Engineer: What surface does this nanobody cover on its target, a helix-turn-helix transcriptional regulator from Carnobacterium?

The target: MTTFDRIKKLADEHKISIAELERKLEFGNGIIRRWDKQNPASDKIVKVANFFDVTTDYLLGREADNKELTENDLSVLFRLNTDGLSEDKKKKVKEEMTRFMKYVIEDLKDDD

The starting nanobody: EVQLVESGGGLVQAGGSLRLSCVASGITLHRRFLAWYRQPPGNERDWVATITRKFTHYADSVKGRFTVSRDNAKNTLYLQMNSLEPEDTATYYCWDFRSFIWGQGTLVTVSS

Predicted structure:
């Protein structure tokens, strides 16, 4: 499967066309179609991954069938979003996000 | 561009109900980790409720009265608020963990 094929599958599951996806992401017409044969630009593949809440590794075919973010992926996102904050804002955000991460971990570990 | 737009706020008497909506663009809400927060006048923003892939969680002050849910077809997060009290008066915000994006808020005023 190509990166285009994986994105087409996700778009179909969400009942949107590739053209609609391109408009929602403010891409030029036909950009995503090129990924049938070309490597996507890093900034664009990240936007698609964020839109569908999947990993870039899944879209690029580097990860077999696991399209969902792991606990580690979410911890990295938390750190990236908090490292640039002022210290007082960082402390408050960290407290709120620590609570949130507990709920995320609970969700990801529940196989019942 | 990722945007979250809250609506459904208004003036309601104590004991009444409201349903808030949060419509997303630039992302799908399907299986995302999302939250509702509120900011009472003159106070800091407080956590209200969280929805993960499998679970929902609520602050003690709203448990049993508020219900968070999502509608994938409408790409919308909801907060159903029942048995409203004057202490529930606040601007309500939805939030997406992965994007670290807040909406502009919708004001709820509960009169006695």
């Amino acid at each position: 499967m190509t990166t285009f094929d994986r994105i087409k599958k996700l778009a179909d599951e969400h009942k949107i066309s590739i053209a609609e996806l391109e408009r929602k992401l403010e891409f030029g017409n036909g950009i995503i179609r090129r990924w049938d044969k070309q490597n996507p630009a890093s900034d664009k593949i990240v936007k698609v991954a964020n839109f569908f809440d999947v990993t870039t590794d899944y879209l690029l075919g580097r990860e077999a069938d696991n399209k969902e973010l792991t606990e580690n992926d979410l911890s990295v996102l938390f750190r990236l979003n908090t490292d640039g904050l002022s210290e007082d804002k960082k402390k408050k955000v960290k407290e709120e996000m620590t609570r949130f991460m507990k709920y995320v971990i609970e969700d990801l570990k529940d196989d019942d | 561009e990722v945007q979250l737009v809250e609506s459904g706020g208004g003036l309601v008497q104590a004991g009444g109900s409201l349903r808030l909506s949060c419509v997303a663009s630039g992302i799908t809400l399907h299986r995302r980790f999302l939250a509702w927060y509120r900011q009472p006048p003159g106070n800091e923003r407080d956590w209200v409720a969280t929805i993960t892939r499998k679970f929902t969680h609520y602050a003690d002050s709203v448990k049993g009265r508020f219900t968070v849910s999502r509608d994938n077809a409408k790409n919308t997060l909801y907060l159903q608020m029942n048995s409203l009290e004057p202490e529930d008066t606040a601007t309500y915000y939805c939030w997406d963990f992965r994007s670290f994006i807040w909406g502009q808020g919708t004001l709820v005023t509960v009169s006695s």

Analyst: A mostly helical one: a hydrophobic patch including target L74, F78, M97 and F100, acidic residues such as D53, E68 and D107, and a site around H14 and F51. All structures and binding effects here are computed, not measured. Numbering runs sequentially along each chain, without an antibody scheme.

Engineer: Does R31->Q/R32->N/F100->G weaken the interaction?

Analyst: Yes, the prediction is far weaker, with no reliable pose. In the starting design, binder R31 pairs with target E68, R32 hydrogen-bonds to N50 and F51, and the binder's F100 lies against F78, V93 and M97. Losing both charges and the ring could each matter. The start remains the working design.

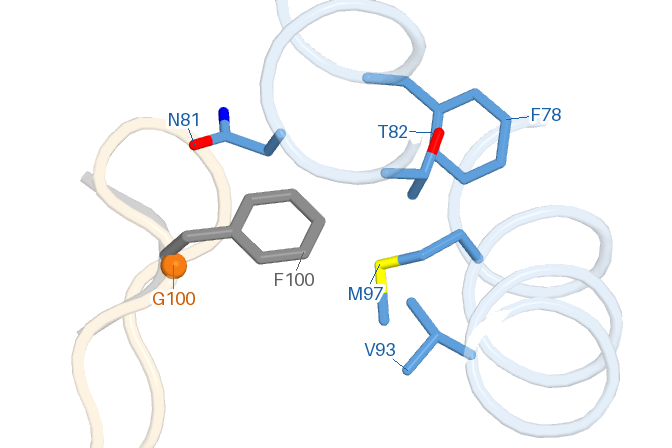
F100->G laid onto the earlier pose near target F78, V93 and M97, with the old side chain gray, the new residue orange and target residues blue. Here and below, any dashes link polar atoms that lie close in one sampled model; a bond that most other predictions lack is treated as absent in the text.

Engineer: Would R31->L/T50->I hurt the binder's grip?

Analyst: Yes, predicted binding drops sharply, and the placement is uncertain. Leucine cannot keep the salt bridge to target E68, and isoleucine may crowd target F100 and Y103, where binder T50 sits in CDR2.

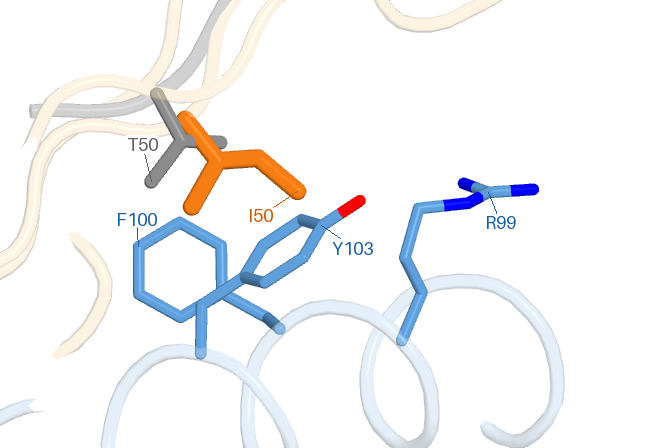
T50->I laid onto the earlier pose beside target R99, F100 and Y103.

Engineer: Does T28->L/K54->N leave binding unchanged?

Analyst: No, predicted binding rises greatly. In CDR1, L28 keeps the backbone hydrogen bond to target F51 and adds I16 and F52 to its contacts, plausibly because the longer nonpolar side chain fills that site better. In CDR2, N54 trades hydrogen bonds to the target's D107 and D110 backbone for one to D111. The changes share the credit, and both enter the working design.

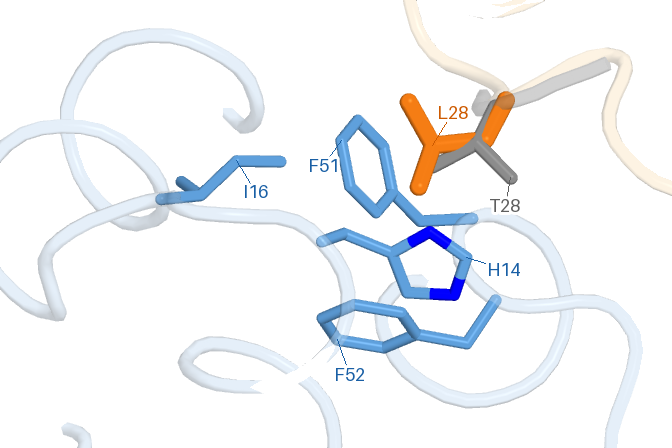
T28->L among target H14, I16, F51 and F52.

Engineer: Is N54->K/F97->L an upgrade?

Analyst: No, a large predicted downgrade. K54 forms salt bridges with target D110 and D111 but leaves D107, and binder R31 loses its bridge to D111. In CDR3, L97 gains target L69 but loses M101, perhaps filling the hydrophobic patch less well than a ring.

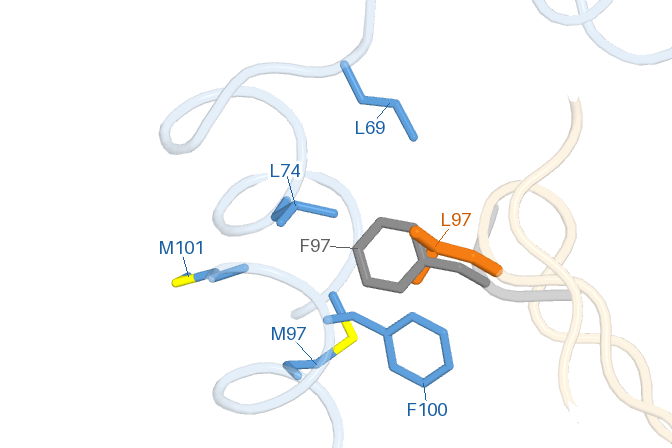
F97->L near target L69, L74, M97, F100 and M101.

Engineer: I wonder whether F97->L/F100->W makes this a weaker binder.

Analyst: Yes, a much weaker one in the predictions. Both new side chains reach target L77, but L97 gives up M97 and M101, and W100 gives up V93. Leucine at 97 recurs in a poor variant, making it a suspect, though neither change is isolated.

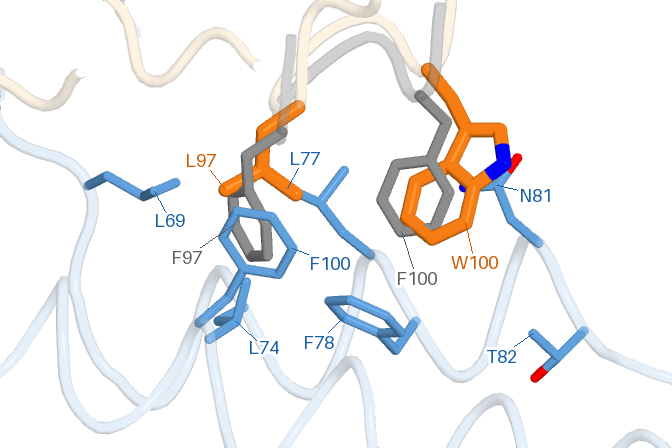
F100->W and F97->L near target L74, L77, F78 and N81.

Engineer: Does G26->N/F100->T weaken the interaction?

Analyst: Yes, greatly, by prediction, and no dependable pose emerges. Binder G26 only grazes target L25 and F51, so its contacts explain little. Threonine is probably too small to replace the ring against target F78, N81 and V93.

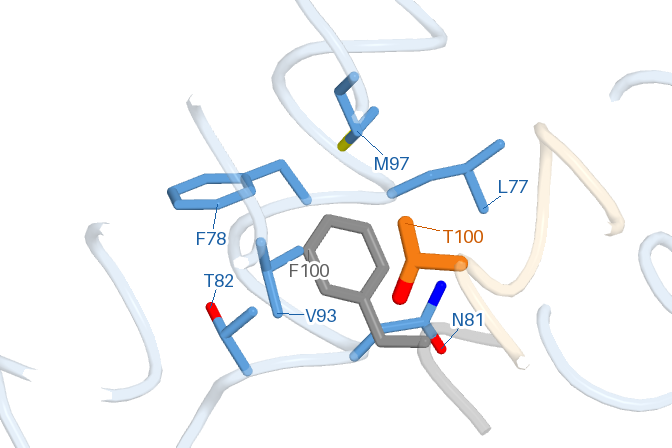
F100->T near target F78, N81 and V93.

Engineer: Would L28->T/F55->R/H57->R hurt the grip?

Analyst: Yes, it is expected to weaken binding greatly. Both CDR2 arginines form salt bridges with target E106, and R55 also with D110. However, position 55 leaves target D107, T28 loses I16, and binder T52 loses Y103. Exposed charge pairs may not repay that lost packing.

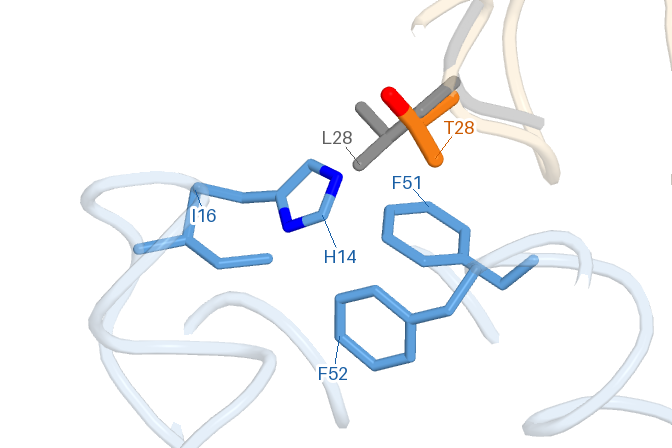
L28->T among target H14, I16, F51 and F52.

Engineer: Does L34->F/F100->T leave binding unchanged?

Analyst: No, computed binding falls steeply. Binder position 34 only brushes the target's F100 with either residue. T100 keeps target N81 but loses F78 and V93, and binder S99 loses its hydrogen bond to N50. This again suggests that position 100 needs nonpolar bulk.

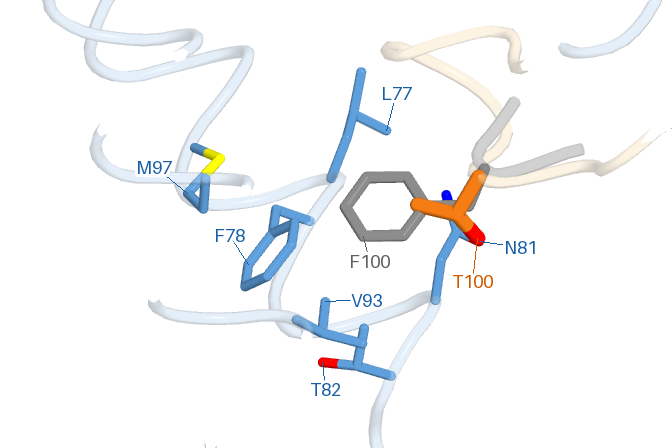
F100->T beside target F78, N81 and V93.

Engineer: Is N54->R/H57->Y/F100->H an upgrade?

Analyst: No, a major predicted downgrade, without a trustworthy pose. The changes replace the binder residues that hydrogen-bond to target D111, rest on Y103 and cover F78 and V93. Histidine may be too polar for that last site, but the causes cannot be separated.

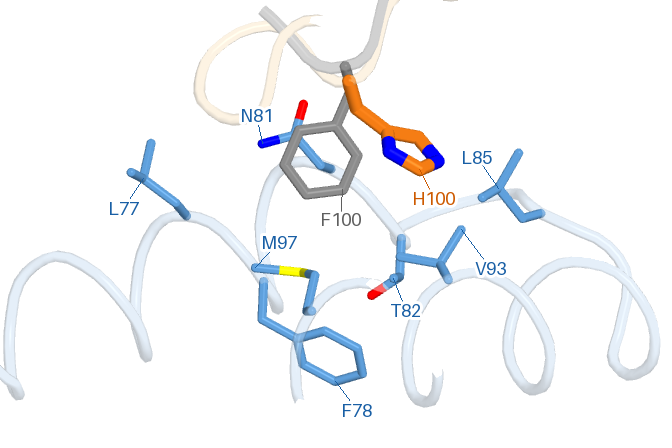
F100->H near target F78, N81 and V93.

Engineer: I wonder whether L28->I/L34->I/F97->Y gives a weaker binder.

Analyst: Yes, far weaker as modelled. I28 misses target I16, and I34 has no lasting target contact. Y97 keeps the target's F100 but loses L74, M97 and M101, possibly because its hydroxyl is costly to bury among them.

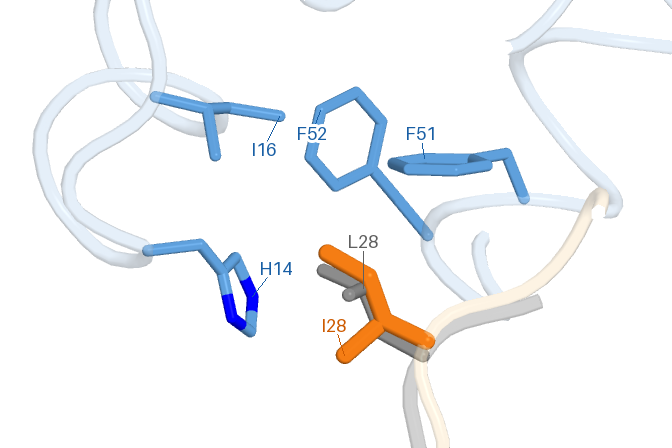
L28->I among target H14, I16, F51 and F52.

Engineer: Does F55->Q/S99->N/F100->W weaken the interaction?

Analyst: No, the predicted interaction tightens. Q55 replaces ring contacts with hydrogen bonds to target D107, through the binder backbone, and D110, which seems to suit this acidic stretch. N99 keeps the hydrogen bond to target N50. W100 holds F78 and N81 while exchanging V93 for T82 and M97. Unlike the earlier tryptophan variant, this one retains binder F97, which may explain the difference. No change earns sole credit, and all three join the working design.

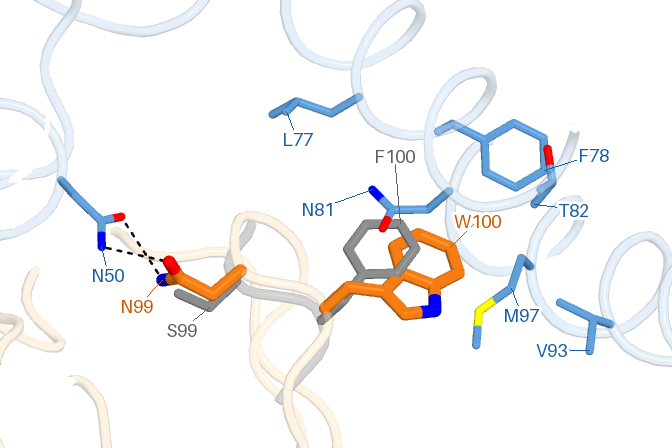
F100->W and S99->N near target N50, F78, N81, T82 and M97.

Engineer: Would L28->F/T52->V/R98->L hurt the grip?

Analyst: Yes, severely in the predictions, which settle on no clear pose. Valine lacks the hydroxyl that binder T52 can offer target D107. Leucine cannot reproduce R98's salt bridge to target D53 or its hydrogen bonds to N50 and the V54 backbone. F28 might also crowd its site.

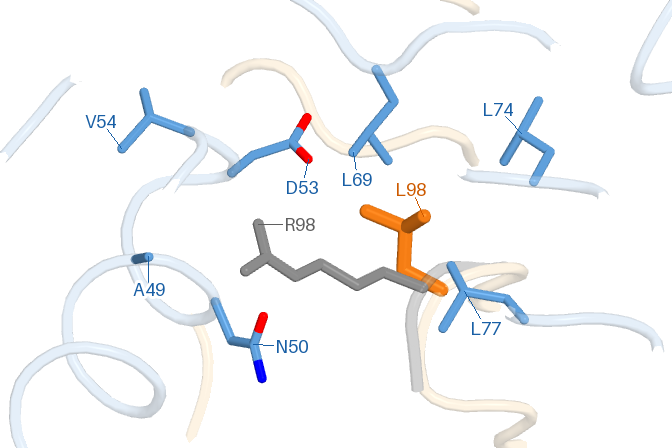
R98->L near target N50, D53, V54 and L69.

Engineer: Does R32->K/W100->Y leave binding unchanged?

Analyst: No, predicted binding goes far down, and the pose is doubtful. Lysine keeps the charge but may not match binder R32's hydrogen bonding to target N50 and F51 alongside its bridge to D53. Tyrosine would bring a hydroxyl toward target F78 and M97. Either could be responsible.

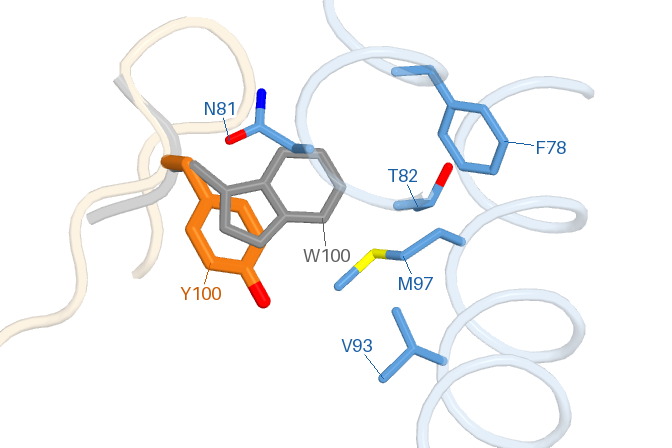
W100->Y laid onto the earlier pose near target F78, N81, T82 and M97.

Engineer: Is L34->A/T52->N/R98->S an upgrade?

Analyst: No, a steep predicted downgrade with an unresolved pose. Serine is too short and uncharged to mimic binder R98 at target D53, and asparagine may fit poorly between target Y103 and D107. Binder L34 hardly meets the target, so shrinking it might instead affect the nanobody's fold.

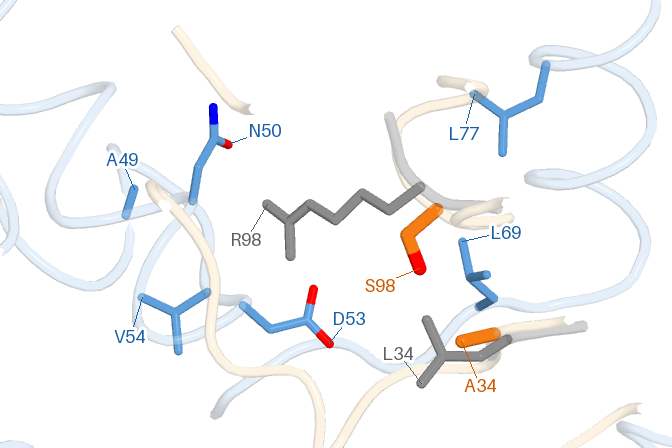
R98->S and L34->A, with target N50, D53, V54 and L69.

Engineer: I wonder whether L28->T/R53->S/F97->H weakens this binder.

Analyst: Yes, predicted binding is far weaker, with no convincing placement. Serine removes binder R53's salt bridge to target E68. Threonine and histidine put polar groups where L28 meets target I16 and F52, and where F97 meets L74, L77 and M101. All are plausible costs.

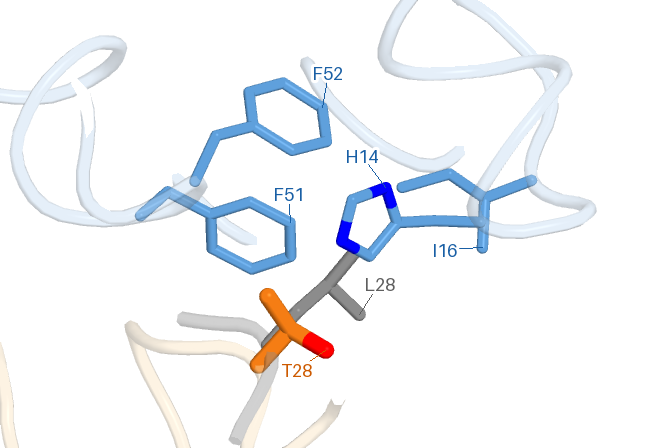
L28->T beside target H14, I16, F51 and F52.

Engineer: Does R32->T/Q55->N/W95->I weaken the interaction?

Analyst: Yes, by a wide predicted margin, and the model cannot place it reliably. Every side chain shrinks: T32 probably cannot span target N50, F51 and D53, N55 may fall short of D110, and I95 offers less surface to target M97 and F100.

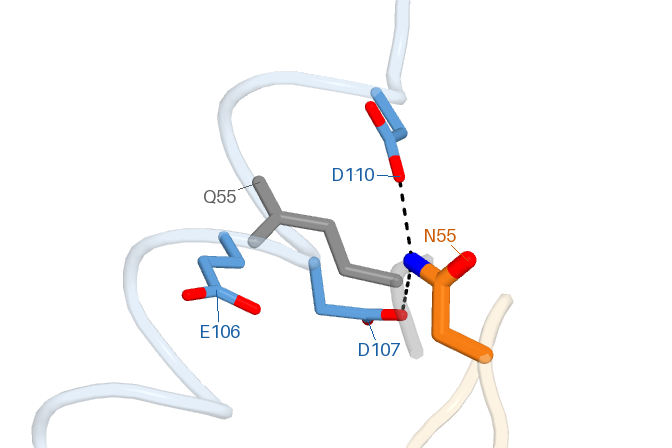
Q55->N near target E106, D107 and D110.

Engineer: Which design comes out best?

Analyst: The one carrying T28->L/K54->N/F55->Q/S99->N/F100->W. It is predicted to bind far better than the start, with a confidently modelled interface.

Its sequence: EVQLVESGGGLVQAGGSLRLSCVASGILLHRRFLAWYRQPPGNERDWVATITRNQTHYADSVKGRFTVSRDNAKNTLYLQMNSLEPEDTATYYCWDFRNWIWGQGTLVTVSS

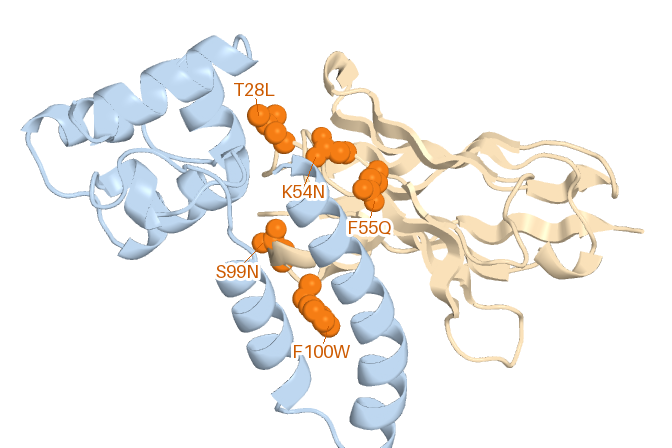
The final complex, target pale blue and binder pale orange, with side chains that differ from the start as orange spheres.

Engineer: What does this target want from a binder?

Analyst: The predictions favor large hydrophobic rings over the central patch: binder F33, W95, F97 and W100 against target L74, F78, M97, F100 and M101. They favor leucine at 28, reaching target I16 and F52, and arginines at 31, 32, 53 and 98, facing target D53 and E68. Along target D107, D110 and D111, they favor neutral hydrogen-bonding residues: binder T52, N54 and Q55.

Since changes always come in groups, single-position lessons are inferences. The predictions argue against shrinking the rings or making them more polar, replacing those arginines, or adding positive charge to CDR2 merely because the target is acidic there.